Substitutions in a minibinder against a Bacillota dioxygenase

A phenylalanine on a strand of the target, a dioxygenase from Bacillota, sat in the middle of the site covered by this 90-residue minibinder. Every structure and binding outcome here was computed, and none was measured.

Target sequence: MDHGTWTVLVHMCPKADIPVVQLSVNRRLTEEEGYNLGKELAPLREKGYLIFASGNVVHNLRAVEFDNPIGTPAADAFDEFIKEAVLARNDEAVIHYDTHKDADYAVPTKDHFRPLLYALGASEGETPMVYNNIRNLGSMSMTGYIFGMDE

Starting binder: GFVKLFKLPPPKKDDDEDPPVFETDDGSKIYLAPRKNGTIKIKFRTKDGEVYNLRLRKNLVWIVVSDDDDDEDAIVASLAAAVRAVARRR

Structure prediction before any mutation:
Amino acid sequence: MDHGTWTVLVHMCPKADIPVVQLSVNRRLTEEEGYNLGKELAPLREKGYLIFASGNVVHNLRAVEFDNPIGTPAADAFDEFIKEAVLARNDEAVIHYDTHKDADYAVPTKDHFRPLLYALGASEGETPMVYNNIRNLGSMSMTGYIFGMDE
Amino acid sequence: GFVKLFKLPPPKKDDDEDPPVFETDDGSKIYLAPRKNGTIKIKFRTKDGEVYNLRLRKNLVWIVVSDDDDDEDAIVASLAAAVRAVARRR
């Protein structure tokens, strides 16, 4: 019985030969500066580049509840706050996330949050599809967004 | 967290013969197939042969990273979740 199945291991196939460039998420930039850098990336979307931005809106390793398969109330509240702002294209609310009462809990360091700001800047005016809108381990958001869908 | 840019090759003339970009241990495959109209098709073929497509007009995807996974595991898990979400709309 395969009760312990976890994420299947994956391998990038060598024959694909797709050049990949990683951008460092600069810790010294403000959230607004990261958003503006995202705007500078937007034209690459028309030039054959696929942009992946990776992070977690709620990421608090110190608050992890090891056997908890759902979110704490604070994690849920903050993740939903950000999701509602993203779906409404209220980018200012995301830039100023730290005014939310649960922000210090949800975002103890910014390095998992900031990639979302690059994505919002690169997608100005677009409403994403939301997927995997769940929390895990109490303090970890798994919520994802897809911009640029061809409906 | 990270931001990655994938520079995709030009579309092929006759078909979708590009090799898979990612493959899981269970035999599922992910393909990144540029289209002549400037969009990209992300194709996910399950181990059982089912095919799902996600089409992007502007080639942007936000994904989620697990702390314990490398970048490839996180990308594939997020793409698989995204493909399932799109399939539910059909």
């Amino acid at each position: 019985m395969d009760h312990g199945t976890w994420t299947v291991l994956v391998h990038m196939c060598p024959k694909a030969d797709i050049p990949v460039v990683q951008l460092s998420v600069n810790r010294r930039l403000t959230e607004e500066e990261g958003y503006n850098l995202g705007k500078e990336l937007a034209p690459l979307r028309e030039k054959g580049y696929l942009i992946f931005a990776s992070g977690n809106v709620v990421h608090n390793l110190r608050a992890v509840e090891f056997d908890n398969p759902i979110g704490t109330p604070a994690a849920d509240a903050f993740d939903e706050f950000i999701k509602e702002a993203v779906l409404a294209r209220n980018d200012e609310a995301v830039i100023h996330y730290d005014t939310h009462k649960d922000a210090d809990y949800a975002v103890p360091t910014k390095d998992h949050f900031r990639p979302l700001l690059y994505a919002l800047g690169a997608s100005e005016g677009e409403t994403p599809m939301v997927y995997n809108n769940i929390r895990n381990l109490g303090s970890m958001s798994m919520t994802g967004y897809i911009f640029g869908m061809d409906e | 967290g990270f931001v990655k840019l994938f520079k995709l090759p030009p579309p092929k003339k006759d078909d979708d013969e590009d090799p898979p970009v990612f493959e899981t241990d269970d035999g599922s495959k992910i393909y990144l197939a540029p289209r002549k109209n400037g969009t990209i098709k992300i194709k996910f073929r399950t181990k059982d042969g089912e095919v799902y497509n996600l089409r992007l007009r502007k080639n942007l995807v936000w994904i989620v990273v697990s702390d314990d996974d490398d970048d490839e595991d996180a990308i594939v898990a997020s793409l698989a979740a995204a493909v399932r979400a799109v399939a539910r709309r059909r």

Each candidate was made from and compared with the parent, the best design up to that point. Substitutions always refer to the binder.

1. The predicted consequence of L56S+V61F+W62V+S66P was greatly strengthened binding. Val62 took over the target pocket formerly occupied by binder Leu60, among Arg45, Ile51, Ala119 and Phe147, while Phe61 spread across target Leu50, Phe52, Ile146 and Met149. Pro66 reached target Met142, and Ser56 made little contact. The segment had apparently slipped into a better-fitting register, and this candidate became the parent.

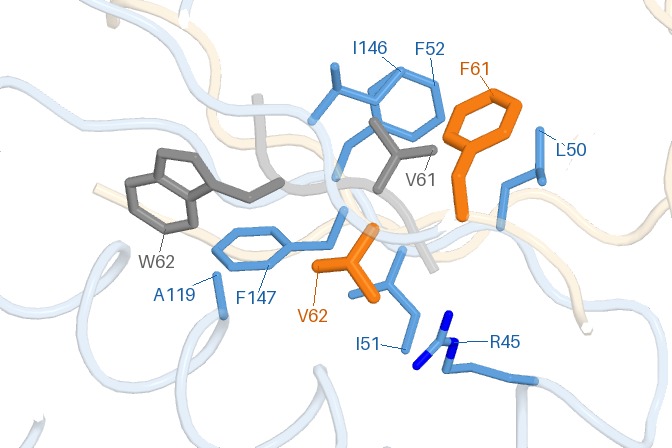
W62V and V61F near target Arg45, Ile51, Phe52 and Phe147, with the old binder overlaid on the new pose, old side chains gray, new ones orange and target residues blue. Throughout, dashed lines are the polar contacts of just the one model drawn; some don't hold up in repeat predictions, and the text doesn't count them.

2. F6L+F61L+A82L sharply lowered predicted affinity. Leu6 no longer reached target Cys13, Leu61 lost target Phe52, and Leu82 lost target Tyr131. Leucine probably covered these surfaces less well than the flat rings had, and may have crowded position 82.

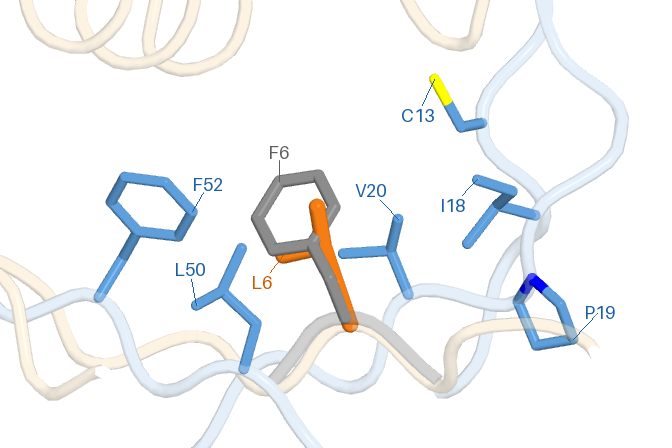
F6L beside target Cys13, Ile18, Val20 and Phe52.

3. With L5V+E72I+A81I, the modelled binder held the target far less tightly. Val5 kept its backbone hydrogen bond to target Val21 but stopped nestling against it, suggesting that valine was too short. Both isoleucines kept their predecessors' partners.

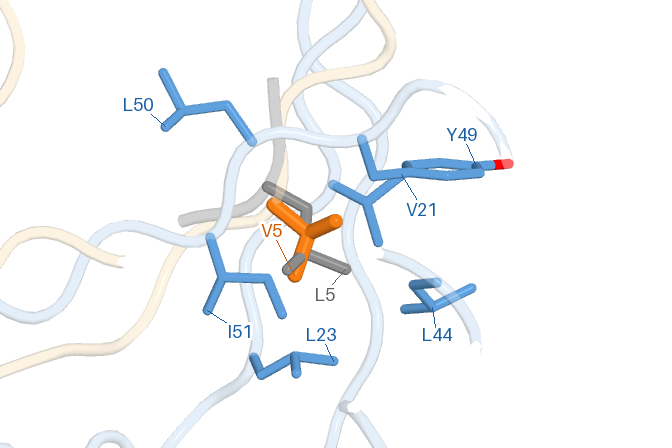
L5V among target Val21, Leu23, Tyr49 and Ile51.

4. For L8A+L54F+R89K, predicted binding worsened greatly. Ala8 fell short of target Leu50, whereas Phe54 and Lys89 retained their contacts. Binder Val62 and Ile63 also lost backbone hydrogen bonds to target Phe147 and Ile51, so the cost may have extended to strand pairing.

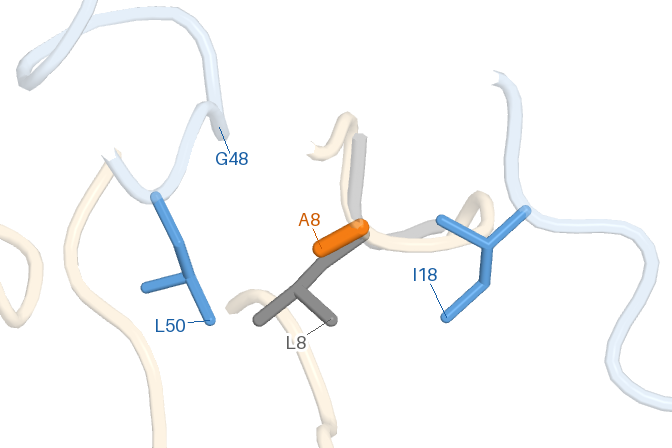
L8A near target Ile18, Gly48 and Leu50.

5. Taken together, L5K+L8I+V65I strongly disfavored binding in the prediction. No reliable complex emerged, leaving no new contacts to read. One plausible cause was the charge of Lys5, placed where leucine had lain among hydrophobic target residues Val21, Leu23, Tyr49 and Ile51.

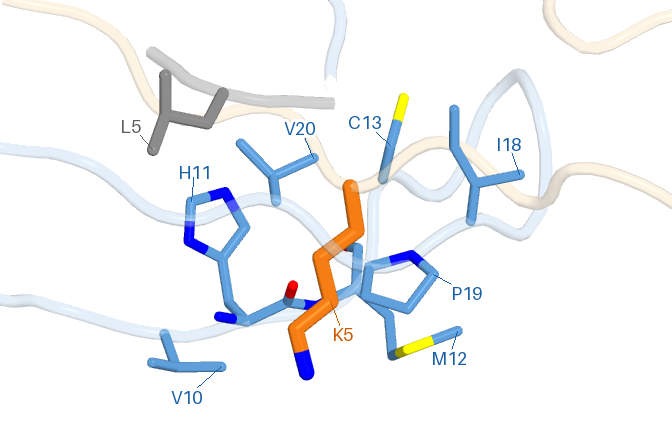
L5K overlaid on the parent's pose, with target Cys13, Ile18, Pro19 and Val20.

6. The computed effect of L5V+F61W+V62I was strongly negative. Trp61 moved into the target's Ala119 and Phe147 pocket, and Ile62 shifted to target Phe52 and Tyr131, giving up the backbone bond to Phe147. The larger side chains seemed to upset the register, and Val5 again lost side-chain contact with target Val21.

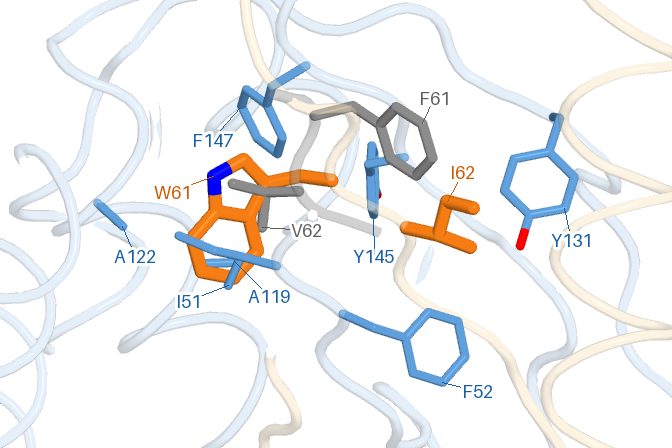
F61W and V62I near target Phe52, Ala119, Tyr131 and Phe147, with the old binder overlaid on the new pose.

7. V3I+N59R+D67E strengthened predicted binding. Ile3 traded target Trp6 for Leu41, Ile51 and Ala53. Arg59 formed salt bridges with target Glu124 and Glu126, despite the like charge of target Arg45 nearby. Glu67 kept a hydrogen bond to target His112 and reached target Asn56. Fuller packing and charge pairing could both have helped, and this became the parent.

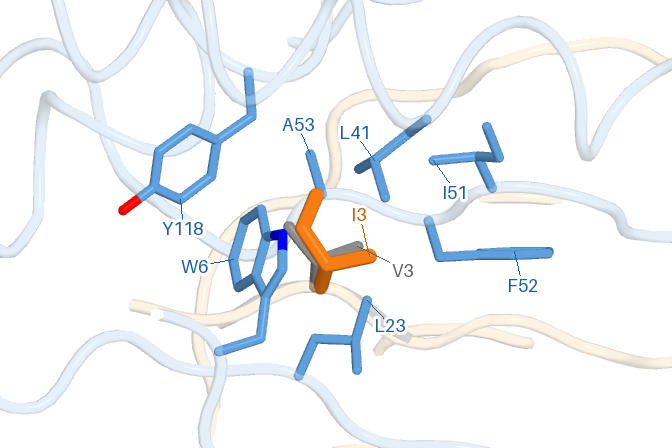
V3I among target Trp6, Leu23, Leu41, Ile51 and Tyr118.

8. F2Y+F44Y+V65A lowered expected affinity. Tyr2 exchanged target Gln22 for Phe52, and the smaller Ala65 exchanged target Ser54 for Phe52, while Tyr44 stayed out of the interface. Binder Leu8 and Ile40 both let go of target Leu50, which may have contributed.

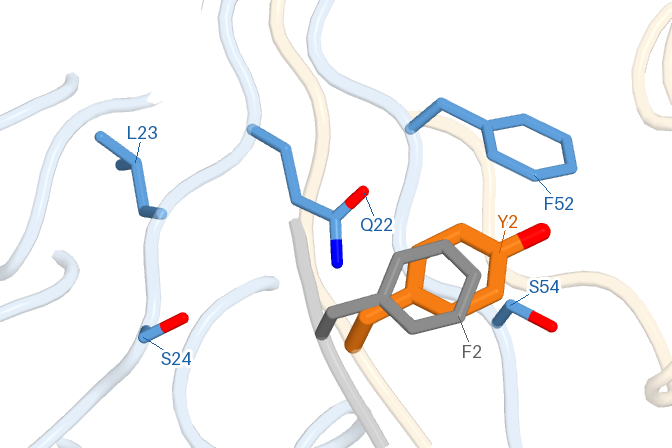
F2Y beside target Gln22, Phe52 and Ser54.

9. With R57K+L79F+A82V, the binder was predicted to bind far less tightly. Lys57 swapped target Glu151 for Met149, Phe79 settled against target Phe52, and Val82 added target Met129. These contacts did not explain so large a drop.

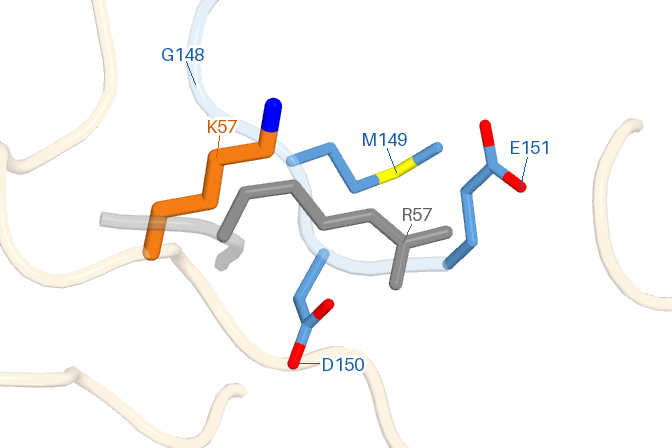
R57K alongside target Gly148, Met149, Asp150 and Glu151.

10. For I40F+R55K+V65I, modelled binding worsened. Phe40 left target Leu50 for Glu46 and Gly48, seemingly poorer partners for a hydrophobic ring, and binder Leu8 lost Leu50 too. Lys55 touched target Glu151, and Ile65 reproduced valine's contacts.

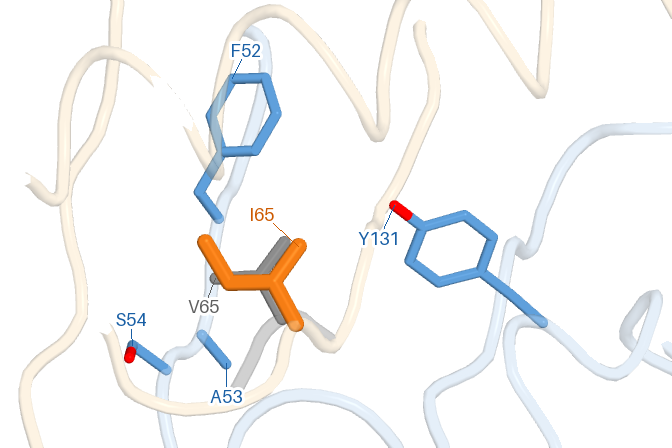
V65I near target Phe52, Ala53 and Ser54.

11. Taken together, F6H+L32H+I75V were predicted to disfavor binding heavily, and the binder could not be placed with confidence. Phe6 had rested on target Ile18, Val20 and Phe52, a greasy patch likely to suit polar histidine poorly. Ile75 had also touched target Phe52, while Leu32 had only grazed target Leu50.

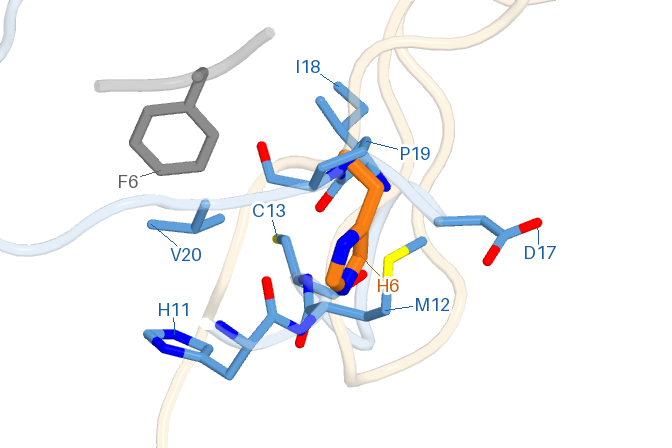
F6H overlaid on the parent's pose, with target Cys13, Ile18 and Val20.

12. The predicted effect of I3V+K4L+R59K+E67D was negative. Val3 surrendered target Leu41 and Ile51, and Asp67 lost target Asn56. Lys59 still formed salt bridges, with target Glu46 replacing Glu126, and Leu4 added target Phe52. Reverting positions 3 and 67 may have undone part of the earlier gain.

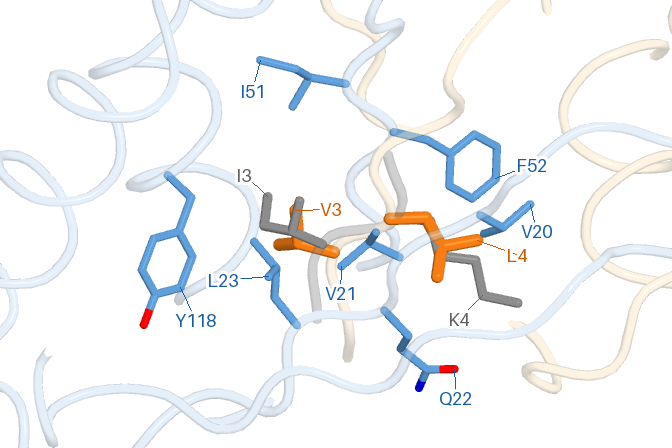
I3V and K4L near target Val20, Gln22, Leu23, Ile51 and Phe52.

13. F6L+F22Y+V62L greatly weakened computed binding. Leu6 traded target Ile18 for Leu9, and binder Phe61 lost target Phe52. Tyr22 met target Met12 and Cys13, while Leu62 stayed in its pocket and added target Ser123. Losing the ring at position 6 was again a suspect, though leucine may also have overfilled the pocket.

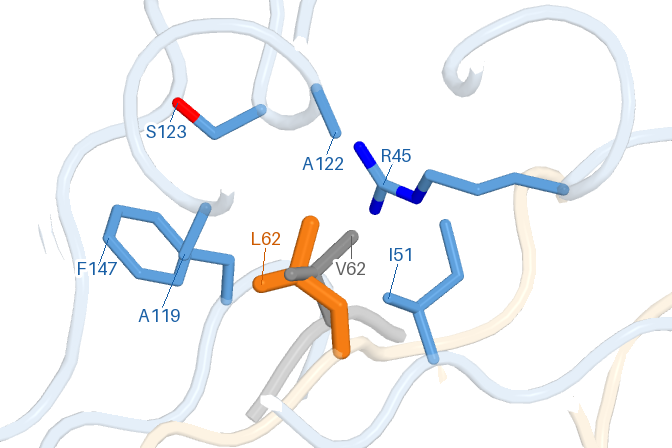
V62L among target Arg45, Ile51, Ala119, Ser123 and Phe147.

14. G1M+K4V+V65S lowered predicted affinity steeply. Met1 touched target Pro115 but lost the backbone bond to target Asp111, and Val4 left target Val20 and Gln22 for Phe52. Ser65 abandoned its backbone bonds to target Ala53 and Gly55 and bonded to target Met142 instead. Frayed strand pairing was a likely cause.

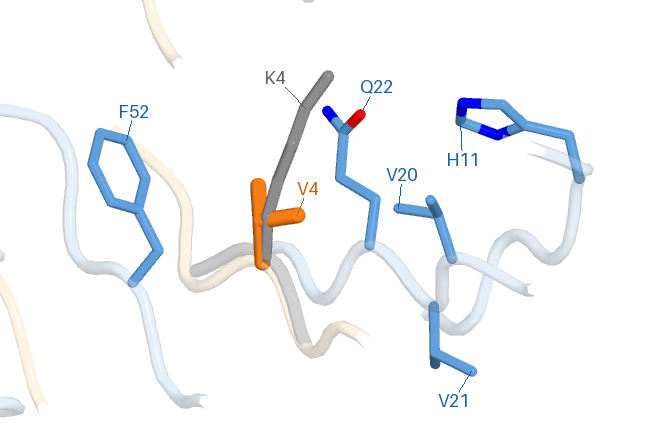
K4V near target Val20, Gln22 and Phe52.

15. With F6Y+I40M+R59F+E67Q, predicted binding was far weaker, and no dependable arrangement was found. Phe59 could not have kept the salt bridges to target Glu124 and Glu126, and Tyr6 brought a hydroxyl to a nonpolar patch. Changes beside target Leu50 (Met40) and His112 (Gln67) could also have mattered.

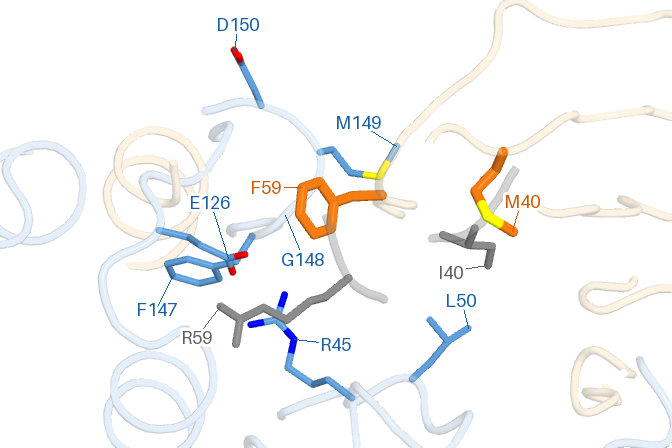
R59F and I40M overlaid on the parent's pose, with target Arg45, Leu50 and Glu126.

16. For G1D+K4G+R55L, expected binding worsened considerably. Asp1 gained a salt bridge to target Arg114 but sat near the like charge of target Asp111 and lost its backbone bond there. Gly4 lost target Val20 and Gln22 and probably loosened the strand. Leu55 remained marginal.

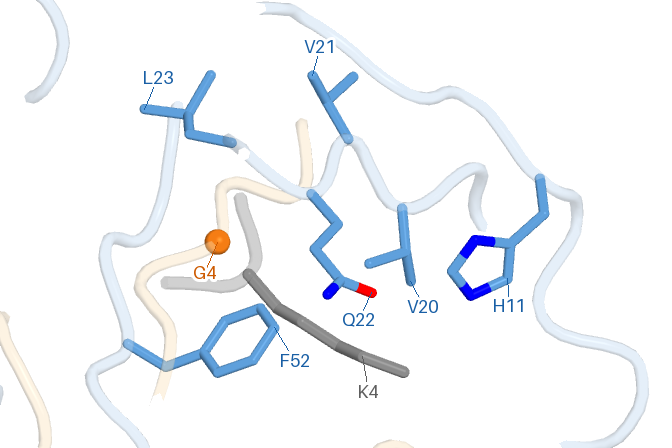
K4G near target Val20, Gln22 and Phe52.

17. Taken together, F6I+L8V+R59L strongly disfavored modelled binding, and the binder shifted on the target. Ile6 lost target Ile18 and Val20, although Val8 kept target Leu50. Leu59 gave up the salt bridges and turned to target Leu50 and Met149. Losing both an aromatic and a charged anchor may have allowed the movement.

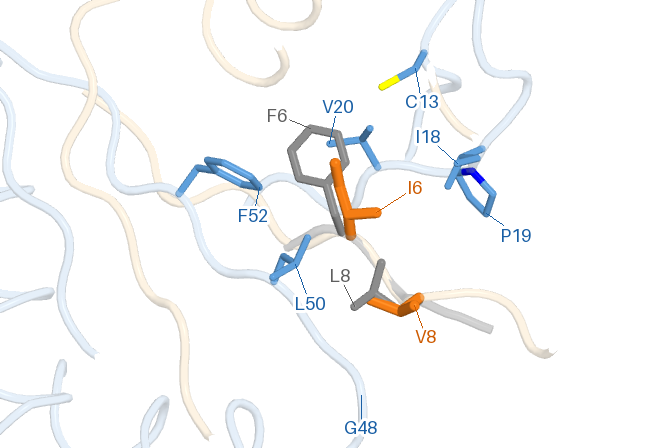
F6I and L8V near target Ile18, Val20, Leu50 and Phe52.

The best design was candidate 7, which combined L56S+V61F+W62V+S66P with V3I+N59R+D67E. It had a confidently modelled interface and was predicted to bind far better than the starting binder.

Final binder: GFIKLFKLPPPKKDDDEDPPVFETDDGSKIYLAPRKNGTIKIKFRTKDGEVYNLRSRKRLFVIVVPEDDDDEDAIVASLAAAVRAVARRR

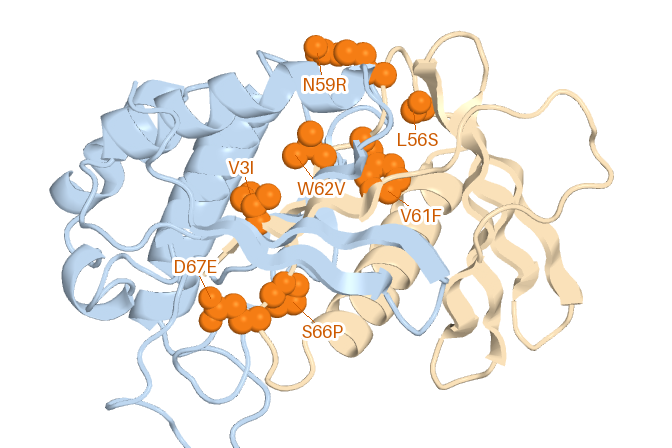
The whole final complex, with the target pale blue, the binder pale orange and side chains that differ from the start as orange spheres.

Because substitutions always came in groups, the preference at any single position remained an inference. The predictions favored a binder whose backbone paired with the target's strands along residues 2 to 7 and 62 to 65. In the first stretch they favored hydrophobic side chains with enough reach: Ile3 toward target Leu41 and Ile51, Leu5 against target Val21, and Phe6 across target Ile18, Val20 and Phe52. Long-chained Lys4 lay over target Val20 and Gln22, and Leu8 and Ile40 covered target Leu50.

Around the second stretch, the predictions favored Phe61 over target Phe52 and Ile146, compact Val62 in the pocket by target Ala119 and Phe147, and Val65 beside target Ser54. At the polar edges they favored positive Arg59 near target Glu124 and Glu126, and acidic Glu67 near target His112. They argued against replacing Phe6, shortening or charging Leu5, shortening Lys4, enlarging position 62 or 82, making position 59 hydrophobic, and trading backbone hydrogen bonds for extra side-chain contact.